# Editing an antibody against an Acb2/Tad1 hairpin domain-containing protein

Target sequence: MENQHKKIKGYRDLSQQEINLMNKIKQHAEDTGKLLDEVFALRFDQDNDFITDNPNPDNITYDQVQESFRVLSIAKENLQQGYMWAVRSVALPETF

Starting antibody Fv: VH: EVQLQQSGAELVRPGASVKLSCKASGYGLTSRKMHWVKQTPVHGLEWIGAIKLSNGNIVYNQKFKGKATLTADISSTTAYMELRSLTSEDSAVYFCISIYLAGYEDYWGQGTTLTVSS VL: DIVMTQSPSSLAVSAGEKVTLSCKSSQSLGFPYMPPLPLAWYQQKPGLSPTLLIYWASRRDSGVPDRFTGSGSGTDFTLTITSVQAEDLAVYYCKQFYLRHTFGGGTKLEIK

Predicted starting complex, target first:
């Protein structure tokens, strides 16, 4: 492999095909974020039912709704990191 | 797509009650909440409350507890709002809004004008 | 109740100008674990029902032109219109939906 760890500057010139692939990856990341936001919105609605003392017909508990918020945050962080690595796999910055 | 048809304009005397309706048609209606909003030139938009069409779960703005009563008829996909003990301060345009998820797919009715006058 | 305060109450600008509308909440709208902020912006043109412009503080609703941008966090939120058009004449409302729903008092935008 090349000795690229000595370069401090950013990145190599990208081809148009590489630019297009990076843009597609970014679009998929945005679509994934919107999907996660829909899950948050569902749990937000259920949380409002508990706060207003309404029955929740989805057979879910208050503690489960709170856990869902926590794990969705973890999912978002991991997916953001995954998409960052996917973009890096195309851009191939020269050093650490 | 959701369509909302609100009942027609109302002219009523102080002290009376009125029942406004909002009929929904379209896809996925039973999972939605129907919200009600009051609009006046002085106060702008004020949220009154919401009712979930599938199970009747209700939340009210504290300001409108005792003034407004929300109900729904699941079989006809119609939400109702009754306003009681009417005064001139209740004169307003009232909107119903169908909301699937918080911040998603907001559909507004055309509004119902209520005039309370002696 | 969370109070939403909008400013200015009204303004008039020339077409093509940039405007920034302010919306402030009486308490923070964020949670740990709730990454979107429960704040929306609505546009109401004269004689019409309001329509959704921005949800979750910064996401444009479908069909909303790119010149509309929502931003902010905590208690301070803004709607920016980068090149005002004649059809943007409207009253603009913010709304929080964290617990119950509360609208701001609105900002009337006029085009000279």
């Amino acid at each position: 492999m090349e000795n690229q760890h000595k370069k401090i500057k950013g990145y190599r010139d990208l081809s148009q095909q590489e630019i297009n692939l990076m843009n597609k990856i970014k679009q998929h990341a945005e679509d994934t974020g919107k999907l996660l936001d829909e899950v948050f919105a569902l749990r937000f609605d259920q949380d409002n039912d508990f706060i207003t003392d309404n029955p929740n017909p989805d057979n879910i508990t208050y503690d489960q709704v709170q856990e869902s918020f926590r794990v969705l945050s973890i999912a978002k962080e991991n997916l953001q990191q995954g998409y960052m690595w996917a973009v890096r796999s195309v851009a191939l910055p020269e050093t650490f | 797509e959701v369509q909302l048809q609100q009942s027609g304009a109302e002219l009523v005397r102080p002290g009376a009650s009125v029942k406004l309706s909002c009929k929904a048609s379209g896809y996925g209606l039973t999972s939605r909440k129907m919200h009600w909003v009051k609009q006046t030139p002085v106060h702008g938009l004020e949220w009154i409350g919401a009712i979930k069409l599938s199970n009747g779960n209700i939340v009210y703005n504290q300001k409108f507890k005792g003034k407004a009563t929300l109900t729904a008829d699941i079989s006809s996909t119609t939400a109702y709002m009754e306003l009681r003990s009417l005064t001139s301060e209740d004169s307003a345009v009232y909107f119903c809004i169908s909301i699937y998820l918080a911040g998603y797919e907001d559909y507004w009715g055309q509004g119902t004008t209520l005039t309370v006058s002696s | 109740d969370i109070v939403m305060t909008q400013s200015p109450s009204s303004l008039a600008v020339s077409a093509g100008e940039k405007v920034t509308l302010s919306c402030k909440s009486s308490q923070s709208l964020g949670f740990p674990y709730m990454p979107p902020l429960p704040l929306a912006w609505y546009q109401q043109k004269p004689g019409l029902s309001p329509t959704l412009l921005i949800y979750w503080a910064s996401r444009r609703d479908s069909g909303v032109p790119d010149r509309f941008t929502g931003s902010g966090s905590g208690t301070d939120f803004t709607l920016t219109i980068t090149s005002v058009q004649a059809e943007d004449l409207a009253v603009y409302y913010c709304k929080q939906f964290y617990l119950r729903h509360t609208f701001g008092g609105g900002t009337k935008l006029e085009i000279k």

The site on this Acb2/Tad1 hairpin domain-containing protein spans helices and a loop running from T52 to D58. It combines hydrophobic residues, including F40, F44, I51, F69 and L72, with acidic ones such as D37, D45 and D49. Numbering is sequential along each chain, rather than following an antibody convention.

All structures here are modeled, so every effect on binding is a prediction, not a measurement. Each step edits the best design so far and is compared with it.

## Step 1: light-chain Y to D at position 33 and P to I at position 35

The pair is predicted to be tolerated, without benefit, and is not kept. In CDR-L1, Y33 rests against target F69 and R70, whereas D33 finds no lasting partner. P35 lies against target K76, while I35 only grazes F40 and K76. Neither original contact seems essential here.

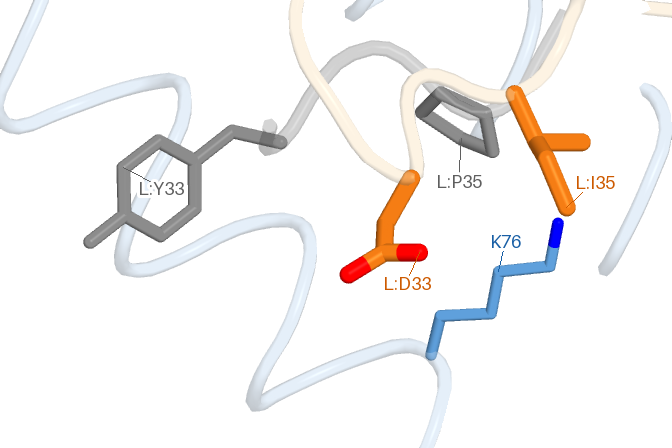
Light-chain Y33D and P35I near target K76, with the old binder overlaid on the new pose, old side chains gray, new ones orange and target residues blue. Dashes in these pictures mark polar contacts in a single prediction; the text goes by what most predictions agree on, which may be fewer bonds.

## Step 2: heavy-chain A to I at position 102

The calculation is indifferent to this edit, so alanine stays. Both side chains meet target F44 from CDR-H3, and the larger one reaches no new partner.

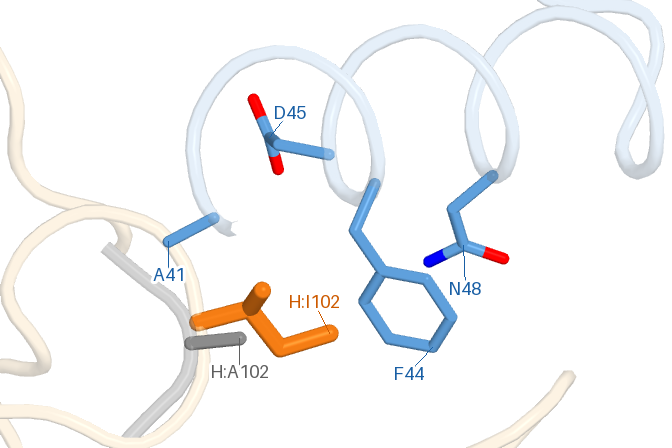
Heavy-chain A102I beside target A41, F44, D45 and N48.

## Step 3: heavy-chain K to G at position 33 and V to F at position 59

These edits are predicted to be neutral and are left behind. Glycine gives up the salt bridges from CDR-H1 to target D45 and D49, while F59, like valine, rests on target T52. Heavy-chain K52 and N55 gain polar contacts with the same acidic patch, which may compensate.

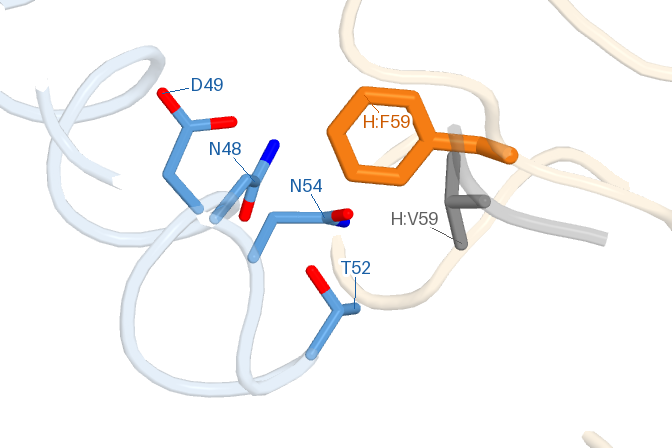
Heavy-chain V59F with target N48, D49, T52 and N54.

## Step 4: light-chain L to A at position 99

The calculation favors this edit, and it enters the best design so far. In CDR-L3, leucine touches target I51. Alanine retains that contact, nestles against target N48 and hydrogen-bonds to it through the backbone. Neighboring light-chain Y98 also gains contacts with target D47 and I51. The smaller side chain probably lets the loop settle closer.

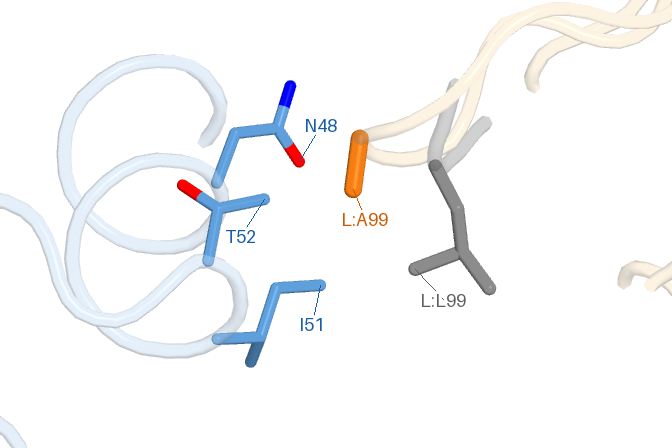
Light-chain L99A next to target N48, I51 and T52.

## Step 5: heavy-chain I to T at position 58 and light-chain F to R at position 31

The predicted result is essentially unchanged, and neither edit is retained. Heavy-chain position 58 keeps its backbone hydrogen bond to target N54. Light-chain R31 trades phenylalanine's packing against target F40, F44 and F69 for a salt bridge to D47. Light-chain M34 picks up F44 and F69, perhaps offsetting that loss.

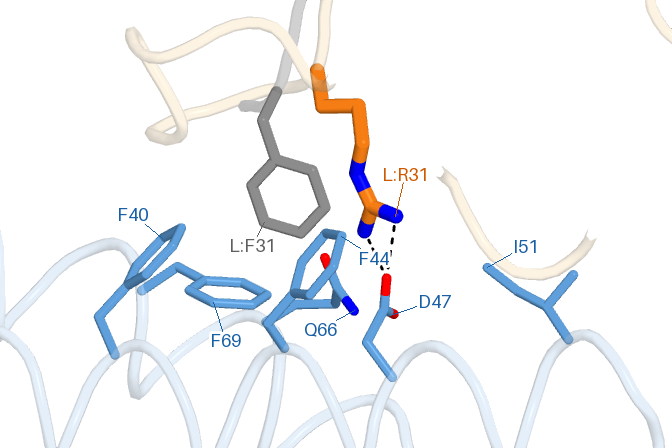
Light-chain F31R among target F40, F44, D47 and F69.

## Step 6: heavy-chain A to I at position 102, light-chain M to W at position 34 and P to L at position 36

This combination is predicted to be advantageous, and all three edits carry forward. Light-chain M34 touches target F40 and L72. Tryptophan extends that coverage to L36 and K76 and hydrogen-bonds to D37, as its broad ring and polar NH allow. Light-chain L36 adds target D37 to proline's contact with F40, and heavy-chain I102 now reaches D45 as well as F44.

Heavy-chain K52 also gains salt bridges to target D49 and D58 as the CDR-H2 contacts rearrange. Since I102 was neutral earlier, the light-chain edits plausibly contribute, but neither is tested alone.

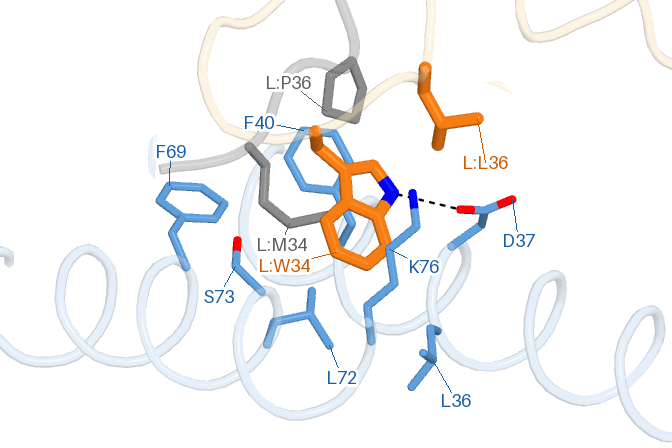
Light-chain M34W and P36L against target L36, D37, F40, L72 and K76.

## Step 7: heavy-chain V to D at position 59 and L to D at position 101, light-chain W to F at position 34

The set is predicted to be severely damaging and is discarded. Heavy-chain L101 lies against target E38, A41 and L42, whereas D101 puts a negative charge beside target D45. Heavy-chain D59 still touches T52. Light-chain F34 preserves tryptophan's packing but cannot hydrogen-bond to D37. Charge repulsion is a likely cause, although the edits are not separated.

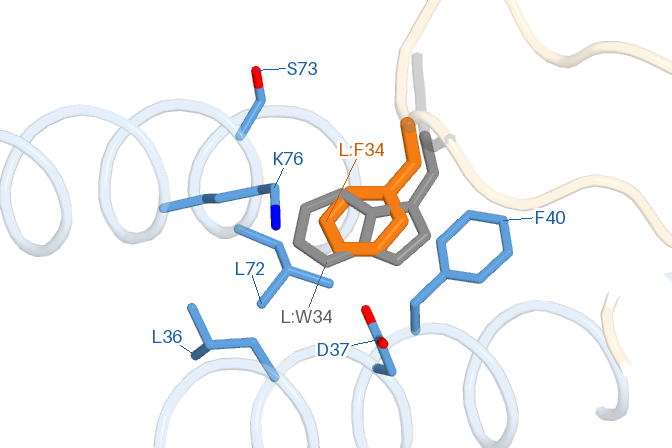
Light-chain W34F with target L36, D37, F40, L72 and K76.

## Step 8: light-chain F to E at position 31 and Y to L at position 98

The calculation disfavors this pair, so it is dropped. F31 packs against target F40 and F44, but glutamate holds no stable contact. L98 sits on target F44, which tyrosine only brushes, while light-chain Y33 loses its contacts with F40 and S73. Lost aromatic packing may be the cost, with glutamate lacking the compensating salt bridge that arginine made.

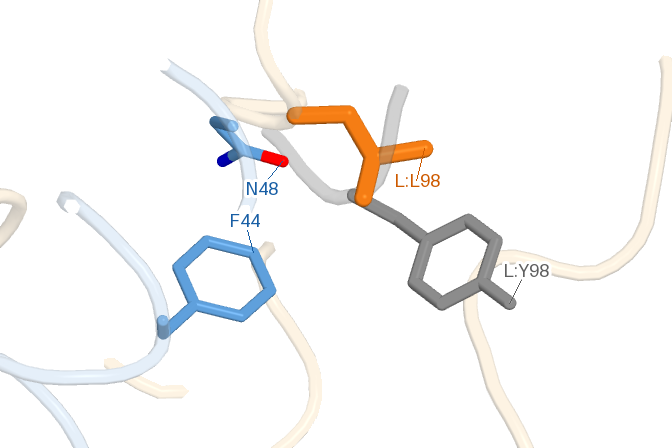
Light-chain Y98L near target F44 and N48.

## Step 9: light-chain Y to F at position 98

Removing the hydroxyl is predicted to make little difference, and the edit is not adopted. Tyrosine skims target F44 and N48, and phenylalanine skims only F44, so the hydroxyl appears dispensable.

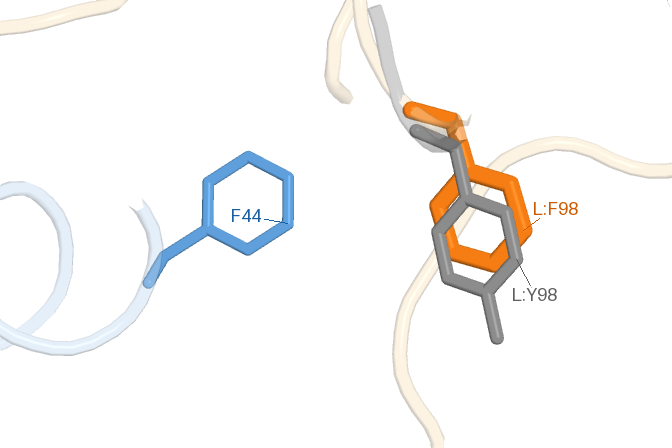
Light-chain Y98F beside target F44.

## Step 10: light-chain Y to F at position 33, W to M at position 34 and L to H at position 36

The trio is predicted to be tolerated but does not displace the best design so far. F33 keeps tyrosine's contact with target F69 and backbone bond to S73, exchanging F40 for R70. M34 still covers target F40 and L72 but loses the hydrogen bond to D37. H36 stays on F40 and supplies its own bond to D37, possibly replacing tryptophan's.

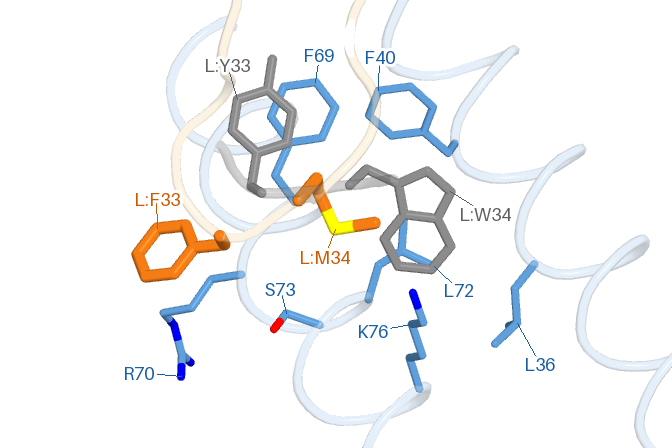
Light-chain W34M and Y33F with target F40, F69, R70, L72 and S73.

## Step 11: heavy-chain K to L at position 33 and I to V at position 58

The calculation strongly disfavors these edits, and both are set aside. Leucine cannot form lysine's salt bridges to target D45 and D49, and V58 loses isoleucine's backbone bond to D53. Heavy-chain K52 also loses D45. When glycine replaced K33, K52 gained contacts instead, so the penalty may reflect leaving D45 without either lysine partner.

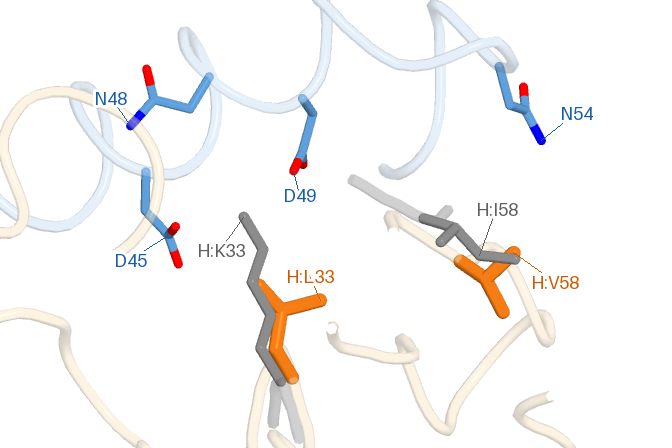
Heavy-chain I58V and K33L with target D45, N48, D49 and N54.

## Step 12: heavy-chain I to A at position 58

Alanine is predicted to be tolerated, with no gain, and isoleucine remains. The backbone bond to target D53 gives way to a glancing contact with N54. Heavy-chain K52 again loses D45, but K33 is still present. This suggests that those losses alone do not explain the previous penalty.

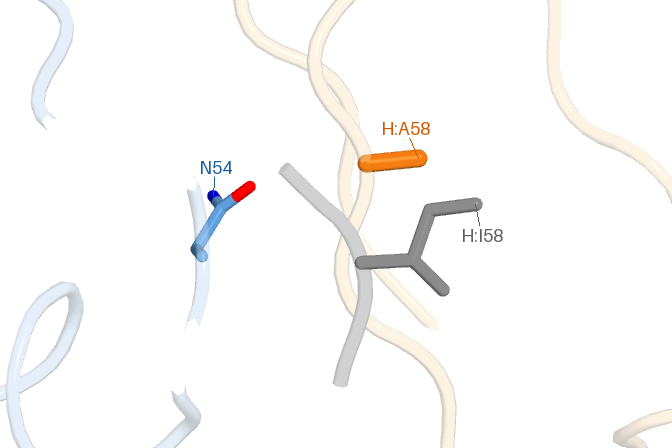
Heavy-chain I58A near target N54.

## Step 13: heavy-chain K to E at position 52 and V to N at position 59

The calculation rates this pair about level with the best design so far, which stands. Glutamate forfeits salt bridges to target D45, D49 and D58 and brings a like charge near D49. N59 maintains the contact with T52. The contacts do not explain why this charge reversal costs so little.

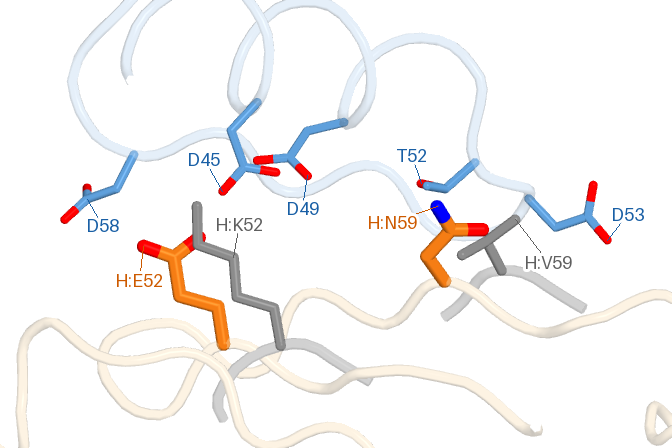
Heavy-chain K52E and V59N with target D45, D49, T52 and D58.

## Step 14: light-chain Y to W at position 33 and F to M at position 97

No clear change is predicted, and the edits go no further. W33 reproduces tyrosine's packing on target F40 and F69 and its backbone bond to S73. M97 makes weaker contact with target F44 than phenylalanine does, apparently at little cost.

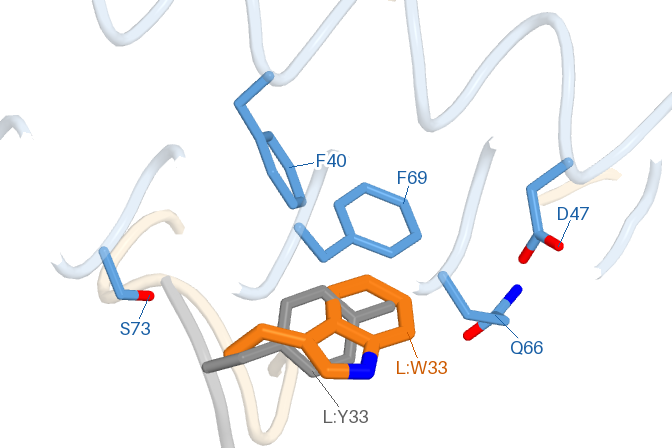
Light-chain Y33W among target F40, F69 and S73.

## Step 15: heavy-chain G to T at position 103 and light-chain Y to F at position 98

Together these edits are predicted to be advantageous, and both are kept. Heavy-chain T103 just reaches target E38, where glycine had no regular contact. Light-chain F98 now packs against target F44, which tyrosine only grazed, although heavy-chain K33 loses its bridge to D49. Because F98 alone was neutral, threonine probably matters, perhaps by restricting CDR-H3 flexibility. Its slight contact explains little.

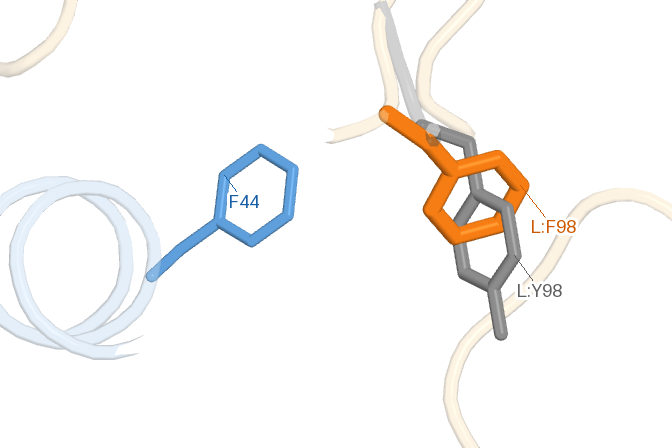
Light-chain Y98F against target F44.

## What this target wants from a binder

The best design overall is: VH: EVQLQQSGAELVRPGASVKLSCKASGYGLTSRKMHWVKQTPVHGLEWIGAIKLSNGNIVYNQKFKGKATLTADISSTTAYMELRSLTSEDSAVYFCISIYLITYEDYWGQGTTLTVSS VL: DIVMTQSPSSLAVSAGEKVTLSCKSSQSLGFPYWPLLPLAWYQQKPGLSPTLLIYWASRRDSGVPDRFTGSGSGTDFTLTITSVQAEDLAVYYCKQFFARHTFGGGTKLEIK

It carries heavy-chain I102 and T103 and light-chain W34, L36, F98 and A99. The calculation strongly favors it over the start, with moderate confidence in the modeled interface.

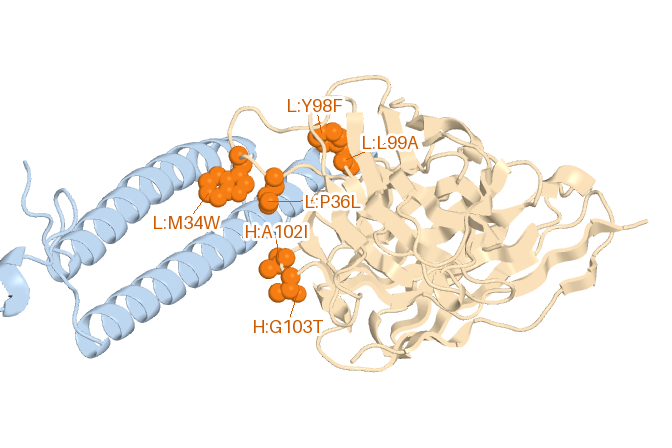
The final complex, with the target pale blue, the binder pale orange and side chains that differ from the start as orange spheres.

The predictions favor hydrophobic coverage of the target helices. Light-chain F31, Y33, W34 and L36 surround target F40, while light-chain W56 and F98 and heavy-chain L101 meet F44. Heavy-chain I102 lies against E38 and L42. Light-chain position 34 suits a large nonpolar side chain, apparently with a hydrogen bond to target D37 from there or position 36. Light-chain position 99 favors small alanine beside target N48 and I51.

Positive and polar groups serve the acidic residues. Heavy-chain K33 and K52 pair with target D45, K52 and N55 with D49 and D58, and framework K65 with D53, while light-chain R59 pairs with D37. Some of these links appear replaceable, since K52 tolerates charge reversal in the pair tested.

The predictions caution against acidic residues at heavy-chain position 101 or light-chain position 31, and against leucine at heavy-chain position 33. Each warning comes from combined edits, so the individual responsibility remains uncertain.